Recognition of MbtK by a designed minibinder

A leucine on a short helix stands out in this site on the actinomycete lysine N-acyltransferase MbtK. The starting design, an 80-residue minibinder, surrounds it with hydrophobic side chains from a long loop and from its third helix. All structures here are computed, and every change in binding is a prediction that no measurement has confirmed.

Target sequence: MHFEVLRADAQPGEPWAALADRSCPEVGPVLAEDLSAEPMKFRTDPQHRISVRPMTVGDLADVTRWVNEPHVAKWWDEHRTPEQVAAYYGPALRGEEPTRLWVWEVNGRSIGFGQDYRISDYPEYALVCSRPDAIGFDYAIGEAAFVGKGIGTAILWVYLRDIVWPAYPGASEFFAAPDHRNKASLRVLVKLGFTPGVWFDEPADGGRVDTVVGHSLDVAQVMGLNPVTR

Starting binder: MREEIKKILVENLKLILEKFSENSRIKIRLSSLQPDQFSYWTDEQLIKLAEVMEEVLESGDESKESYEKFLKEFVEIGLS

The predicted pose of the binder on its target:
């Protein structure tokens, strides 16, 4: 099942930076400057239609392929086989965990996925990141053809504003903590108005410890709406 | 006052790390915390957290049940 996440004021072929600018002035100017500085080619591609839909079990074959792509695998957990991926994500798809899972699409093509959750539902992570009152999220652009073209910034914005924000009325903060070496992810968050914060260590499989950088978005200040009143 | 509350928190963390066994779940998990991670917490939240940590120190209870209780209290404070 698909639904299109379309902004009411979006026009066909409209550049994603203009869409972001209209929804949040503080984010829009930053997005435009950052995109023009690095991936100039995306400012001339009016054909990207972004949609986000609920993930289903049928999508797990794509998730398995995506998490094994080199640009994803260096940052993501050790869930590599179809069985491991199904075991890891299956509980949420069956409603056994509160995490929500979404497929990200460009022009109807599945290109990646995201997840969102209340950090307070995961007490050990709440302790590690010290942000129990925040909404957490993670994402990956799985299709290599869509990496490094500014599309990830645009889809993440649409995802946060149109999917995550309405689902958590009363939330004051969105939080993510990418690995400090993941420069692309850090840049995407700053472009969207996240404030870099505290560095901390996150335990990982196999005894590895990842050093991550907390990033916080003040929902009321940046989204420009009071979620409770919608 | 906020700086004094932070000093109490840092001291409580230090004492737990010194006094609890290397295999203690609470010691292992608290060793990952950085003092400045609490910069976004209110003074009231920091006071409550310091009190919970003092209770952990006073009990000396390193059981799984004590750890799970601490996690629940931590989340409740952060949501308050």
């Amino acid at each position: 099942m698909h639904f299109e996440v379309l902004r009411a004021d979006a026009q066909p072929g409209e550049p994603w930076a203009a869409l972001a600018d209209r929804s949040c002035p503080e984010v829009g100017p930053v997005l435009a400057e950052d995109l023009s500085a690095e991936p100039m080619k995306f400012r001339t591609d009016p054909q990207h239609r972004i949609s986000v839909r609920p993930m289903t079990v049928g999508d797990l074959a794509d998730v398995t392929r995506w998490v094994n792509e080199p640009h994803v695998a260096k940052w993501w957990d050790e869930h590599r086989t179809p069985e491991q991926v199904a075991a890891y994500y299956g509980p949420a798809l069956r409603g056994e965990e509160p995490t929500r899972l979404w497929v990200w699409e460009v022009n109807g093509r599945s290109i990646g996925f995201g997840q969102d959750y209340r950090i307070s539902d995961y007490p050990e992570y709440a302790l590690v990141c010290s942000r129990p009152d925040a909404i957490g999220f993670d994402y990956a652009i799985g299709e290599a053809a869509f990496v490094g073209k500014g599309i990830g910034t645009a889809i993440l914005w649409v995802y946060l504003r149109d999917i995550v924000w309405p689902a958590y009325p009363g939330a004051s903060e969105f939080f993510a903590a990418p690995d400090h070496r993941n420069k692309a992810s850090l840049r995407v968050l700053v472009k969207l108005g996240f404030t870099p914060g505290v560095w901390f260590d996150e335990p990982a499989d196999g005894g590895r410890v990842d050093t991550v950088v907390g990033h916080s978005l003040d929902v009321a200040q940046v989204m420009g709406l009071n979620p409770v009143t919608r | 006052m906020r700086e004094e509350i932070k000093k109490i928190l840092v001291e409580n963390l230090k004492l737990i790390l010194e006094k609890f066994s290397e295999n203690s779940r609470i010691k292992i998990r608290l060793s990952s915390l950085q003092p400045d991670q609490f910069s976004y917490w209110t003074d009231e939240q920091l006071i409550k957290l310091a009190e919970v940590m003092e209770e952990v120190l006073e009990s000396g209870d390193e059981s799984k049940e004590s750890y799970e209780k601490f996690l629940k209290e931590f989340v409740e404070i952060g949501l308050s």

That leucine is L127, and like every residue numbered above 80 it belongs to the target. Each variant is made from, and compared with, the reference, meaning the best design so far.

The first swap, R25Y, replaces a binder loop arginine that has no lasting contact with the target. The variant shows much poorer predicted binding. It cannot be placed reliably on the target, so contacts do not explain the loss.

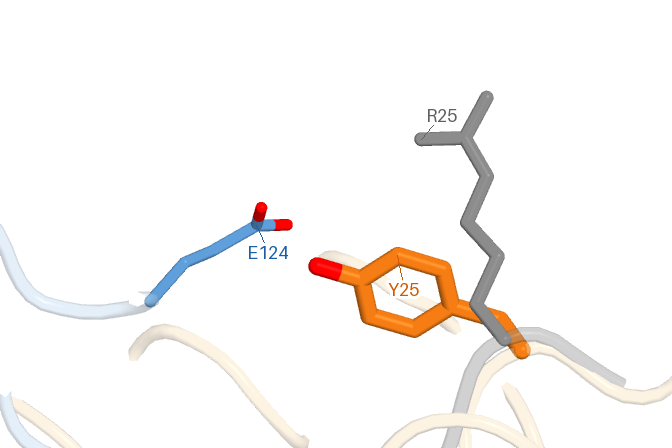
R25Y is laid onto the earlier pose near target E124, with the old side chain gray, the new one orange and the target blue. Here and below, any dashes link polar atoms that lie close in one sampled model; the text follows the consensus of the predictions, so the two can differ.

F74Y adds a hydroxyl to a ring in binder helix 3 that lies against A126, L127, S130 and P132. In the prediction, the swap hurts binding badly. No dependable bound arrangement emerges, perhaps because this largely nonpolar patch cannot repay the cost of burying a hydroxyl.

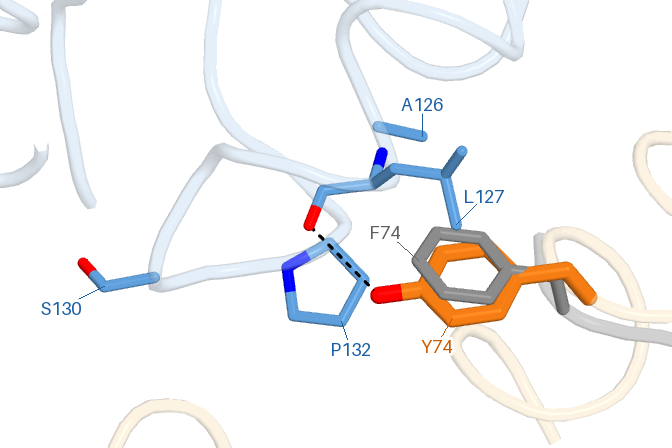
F74Y is shown with target A126, L127, S130 and P132.

Farther along that helix, L79Y replaces a leucine resting on S120 and D133. Computed affinity stands far below that of the reference. The binder's position becomes uncertain, and a plausible cause is that the rigid ring needs more room than leucine does.

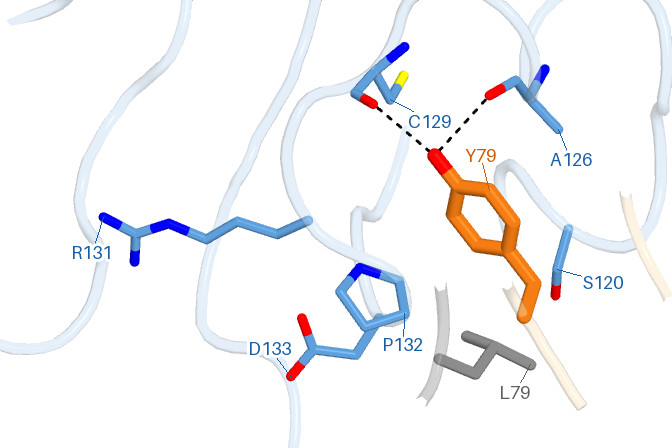
L79Y is shown among target S120, A126, C129, R131, P132 and D133.

Y67F removes the hydroxyl from a helix 3 tyrosine of the binder that both touches and hydrogen-bonds to E124. With this swap, binding is expected to increase, and the variant becomes the reference. F67 itself has no persistent target contact. Elsewhere, binder N23 gains a hydrogen bond to E124, while R25 forms a salt bridge with E202 and meets P203. The salt bridge from binder R29 to E124 disappears, as do the contacts of L33 with L127 and D36 with V198. The benefit may therefore be indirect, with the release of E124 letting the loop find other partners.

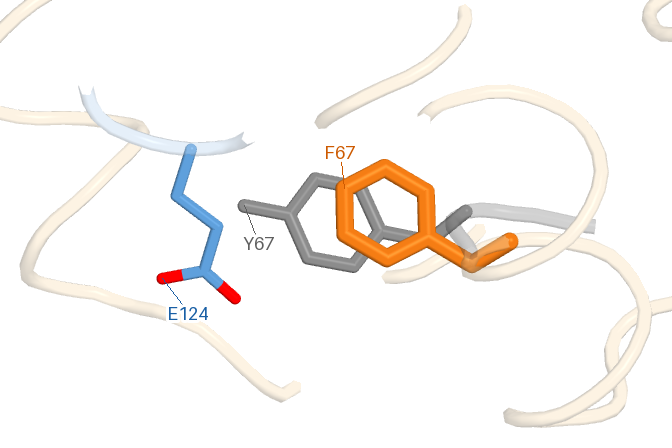
Y67F is shown beside target E124.

V75S puts a small polar residue in place of a binder valine that sits against S120 and P123. It is a large predicted loss for binding. The model finds no convincing placement for the variant. Valine's methyl groups suit the nonpolar face of a proline ring, which serine probably cannot cover.

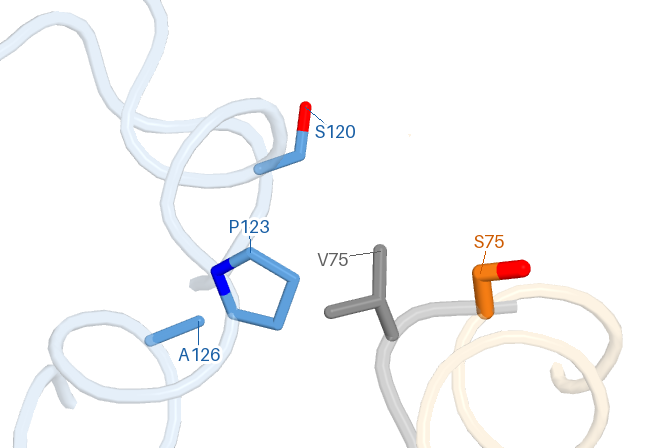
V75S is laid onto the earlier pose near target S120, P123 and A126.

In the binder loop, I28K replaces an isoleucine touching D201, P203 and V209. Against the reference, the variant is predicted to bind far more weakly. K28 keeps only P203 and makes no salt bridge with D201. Binder R25 gains a hydrogen bond to the P203 backbone, but L30 leaves V128 and Q37 loses its bond to the L127 backbone. Branched hydrophobic bulk seems to serve better here than a positive charge, even beside an acid.

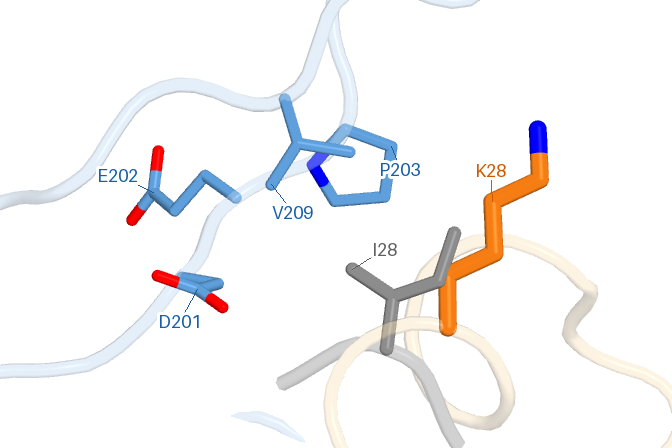
I28K is shown with target D201, E202, P203 and V209.

L79N changes the binder leucine that now contacts S120, P132 and D133. The variant shows much poorer modelled binding. Its docking is unresolved, but asparagine is close to leucine in size, which suggests that nonpolar character matters at this position.

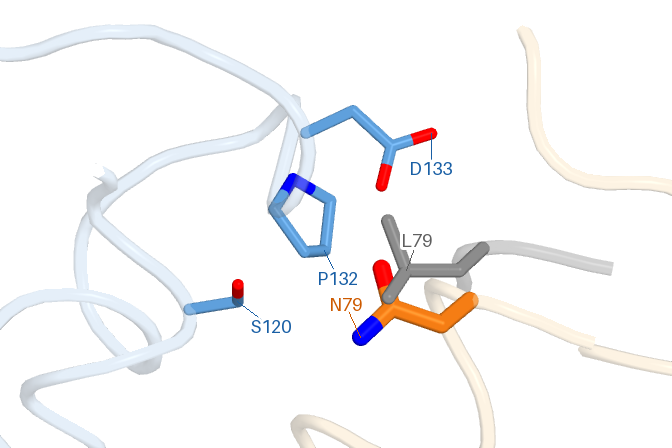
L79N is shown with target S120, P132 and D133.

Q37L replaces a binder loop glutamine that hydrogen-bonds to the L127 backbone and leans on V128. In the prediction, the swap helps binding greatly, and Y67F+Q37L becomes the reference. L37 only grazes L127, V128, C129, S130 and V198, but the binder settles into a different position. The backbones of its R25 and I26 now hydrogen-bond to E124, and I26 lies against Y125. Binder N23 gives up its bond to E124, and I28 leaves D201 and P203. The gain probably owes more to this reseating, which removing the glutamine's bond may permit, than to the leucine's own light contacts.

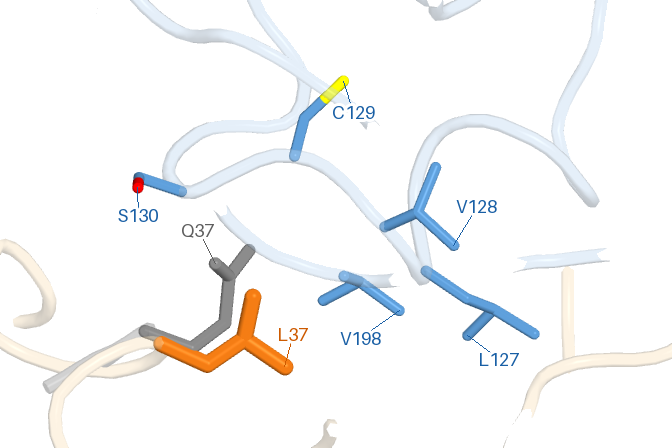
Q37L is shown with target L127, V128, C129, S130 and V198, with the old binder laid onto the new pose.

R25Y returns in this new setting, where the binder arginine bonds to E124 through its backbone, hydrogen-bonds to Y125 and touches P203. Predicted affinity stands far below that of the reference. Y25 retains only P203, and the binder moves. Its I26 loses E124 as a hydrogen-bond partner and parts from Y125 and F200, while L13 meets L127 and I28 returns to D201 and P203. The bulky ring appears to undo much of the loop's new seating.

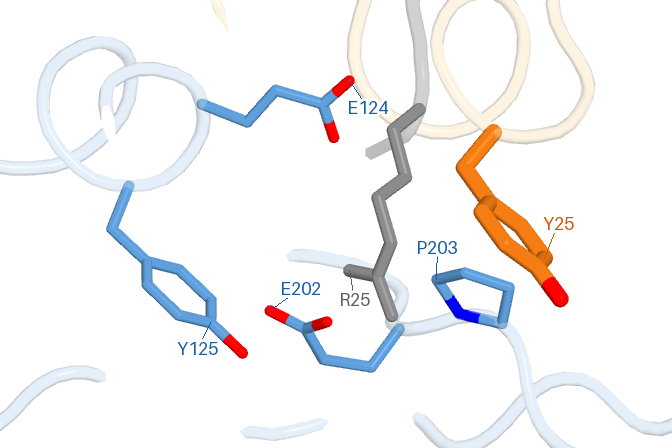
R25Y is shown with target E124, Y125, E202 and P203.

S32W enlarges a binder loop serine that nestles against V198 and W199 on a target strand and hydrogen-bonds to the W199 backbone. Binding is expected to decrease sharply relative to the reference. W32 still touches W199 but loses both the bond and V198. Its added surface apparently cannot replace a close polar fit to the strand.

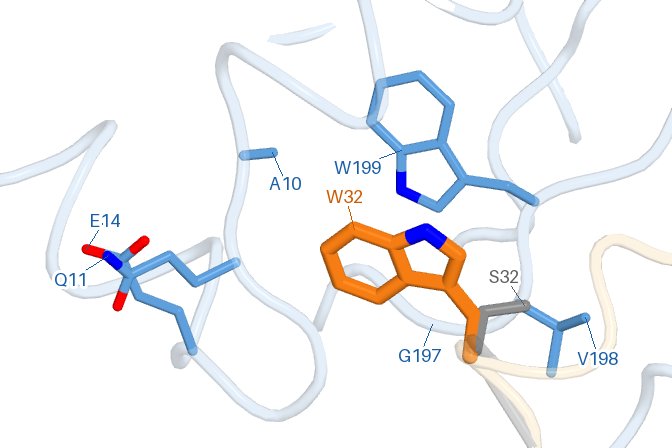
S32W is shown with target A10, Q11, E14, G197, V198 and W199, with the old binder laid onto the new pose.

F74Y is also tried again, with the binder phenylalanine now resting on A126 and L127. It is a large computed loss for binding. Y74 keeps only L127, and the binder shifts. Its L13 reaches L127 and I28 meets D201 and P203, but both backbone bonds to E124 go, along with the contact between I26 and Y125. The hydroxyl again seems ill suited to this nonpolar patch.

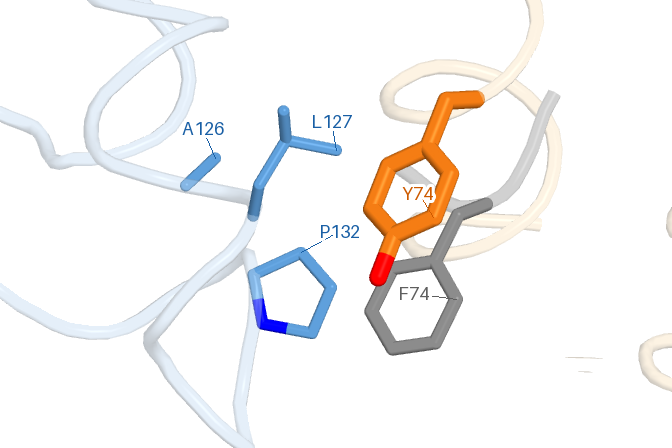
F74Y is shown with target A126, L127 and P132.

L79M substitutes an unbranched side chain for the binder leucine, which here touches P132 and D133. Variant and reference are predicted to bind about equally, so leucine stays. M79 makes the same contacts. Together with the earlier tyrosine and asparagine results, this suggests that the position takes a flexible nonpolar side chain of moderate size.

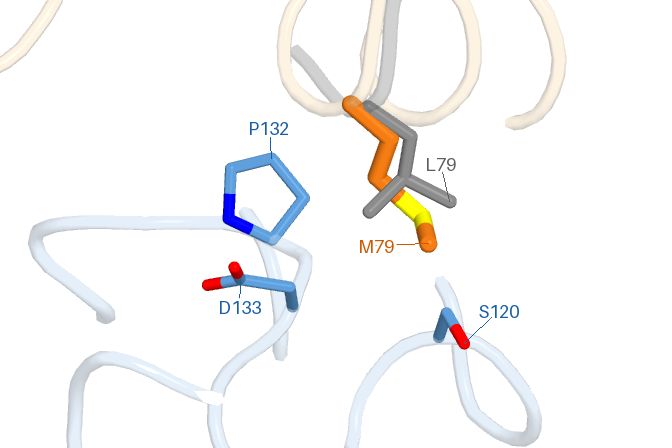
L79M is shown with target S120, P132 and D133.

K27R changes a binder loop lysine whose backbone hydrogen-bonds to that of D201. The variant shows much poorer predicted binding. R27 has no stable partner, and the binder is displaced. Its R25 and R29 form salt bridges with E124 and L37 meets S130, but the backbone bonds from R25 and I26 to E124 vanish, as does the packing of I26 against it. The new salt bridges apparently do not compensate. Why arginine upsets a contact made by the backbone is unclear.

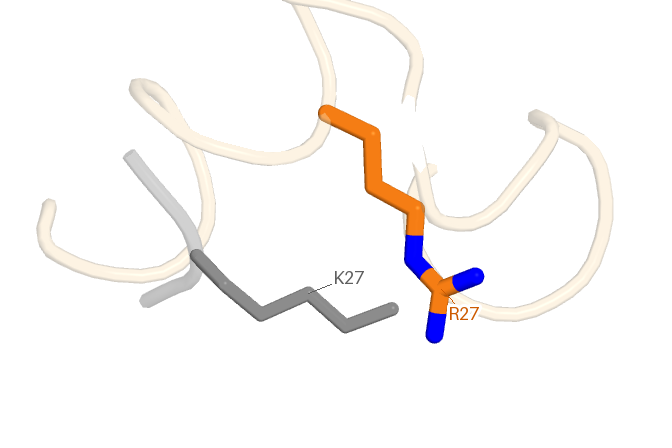
K27R is shown with the old binder laid onto the new pose and no target residue near enough to draw.

S32N puts an amide in place of the binder serine that touches V198 and W199 and bonds to the latter's backbone. In the model, the swap hurts binding. N32 keeps all of these contacts, so they do not explain the decline, although this result and the tryptophan one both fit a preference for a small residue.

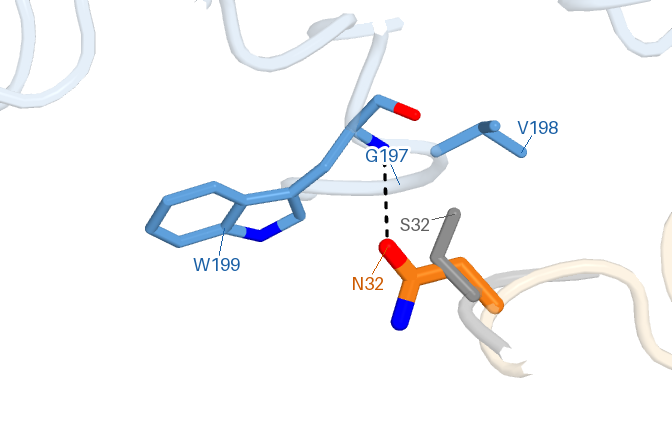
S32N is shown with target G197, V198 and W199.

In binder helix 1, L13A shortens a leucine that only brushes L127. Computed affinity stands far below that of the reference. A13 makes no regular target contact, binder I28 loses L127, and R29 loses its salt bridge with D201 and hydrogen bond to T211. The leucine may act as a support that holds the loop in place.

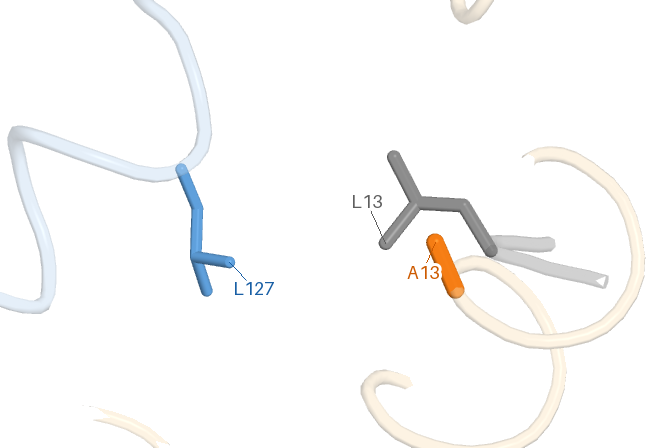
L13A is shown beside target L127.

R25K keeps the charge of the binder arginine that bonds to E124 and Y125 and touches P203. Binding is expected to stay about level with the reference, which is retained. K25 preserves only the backbone bond to E124. That bond, lost with tyrosine, thus seems more important than the contacts with Y125 and P203.

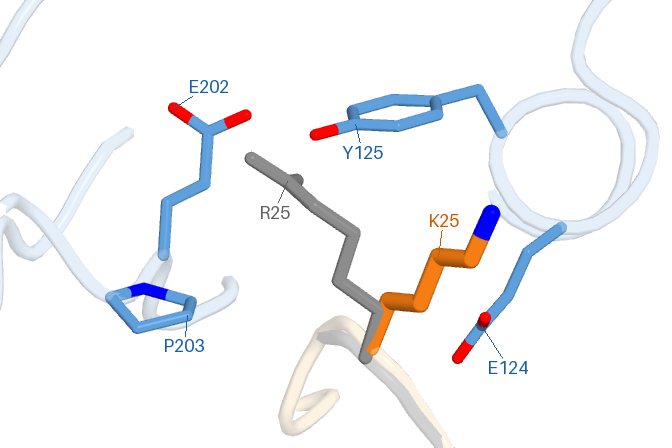
R25K is shown with target E124, Y125, E202 and P203.

F67L replaces the binder phenylalanine that, in the current pose, lies against E124. It is a predicted loss for binding. L67 scarcely reaches the glutamate, and the backbone bond from binder I26 to E124 is lost. The broader ring may help hold E124 where the loop can use it.

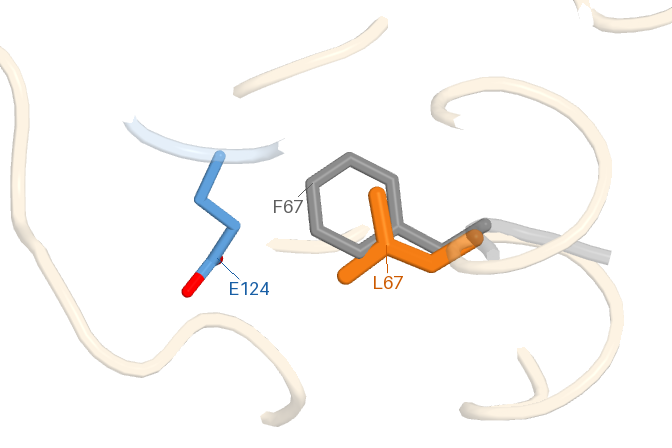
F67L is shown beside target E124.

The best design overall is Y67F+Q37L. Its interface is modelled with confidence, and it is predicted to bind far better than the starting design.

Final binder: MREEIKKILVENLKLILEKFSENSRIKIRLSSLQPDLFSYWTDEQLIKLAEVMEEVLESGDESKESFEKFLKEFVEIGLS

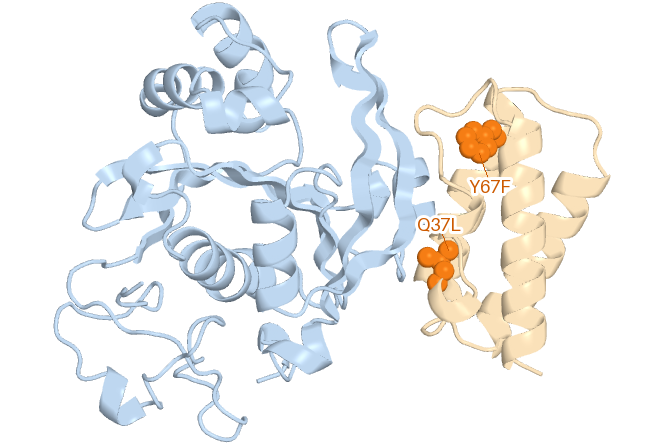
The final complex is shown with the target pale blue, the binder pale orange and the side chains changed by Y67F+Q37L as orange spheres.

For this target, the predictions favor a binder loop that uses its backbone, with positions 25 and 26 bonding to E124, 27 to D201 and 29 to W199. Position 25 accepts arginine or lysine, 27 prefers lysine to arginine, 32 does best with the small serine, and 37 prefers leucine to glutamine. The binder's I26 and I28 supply hydrophobic contact across Y125, L127, V128 and F200, and L13 appears to support the loop. Its R29 pairs with D201, Y40 bonds to D218 and W41 to the S130 backbone, although no swap tests these residues or I26.

Along binder helix 3, the predictions favor nonpolar side chains: phenylalanine at 67 against E124 and at 74 against A126 and L127, the untested leucine at 71 between them, valine at 75 on P123, and leucine or methionine at 79 by P132. They disfavor hydroxyls at 67, 74 and 75, asparagine at 79, lysine at 28, aromatic bulk at 25, 32 and 79, and trimming of L13.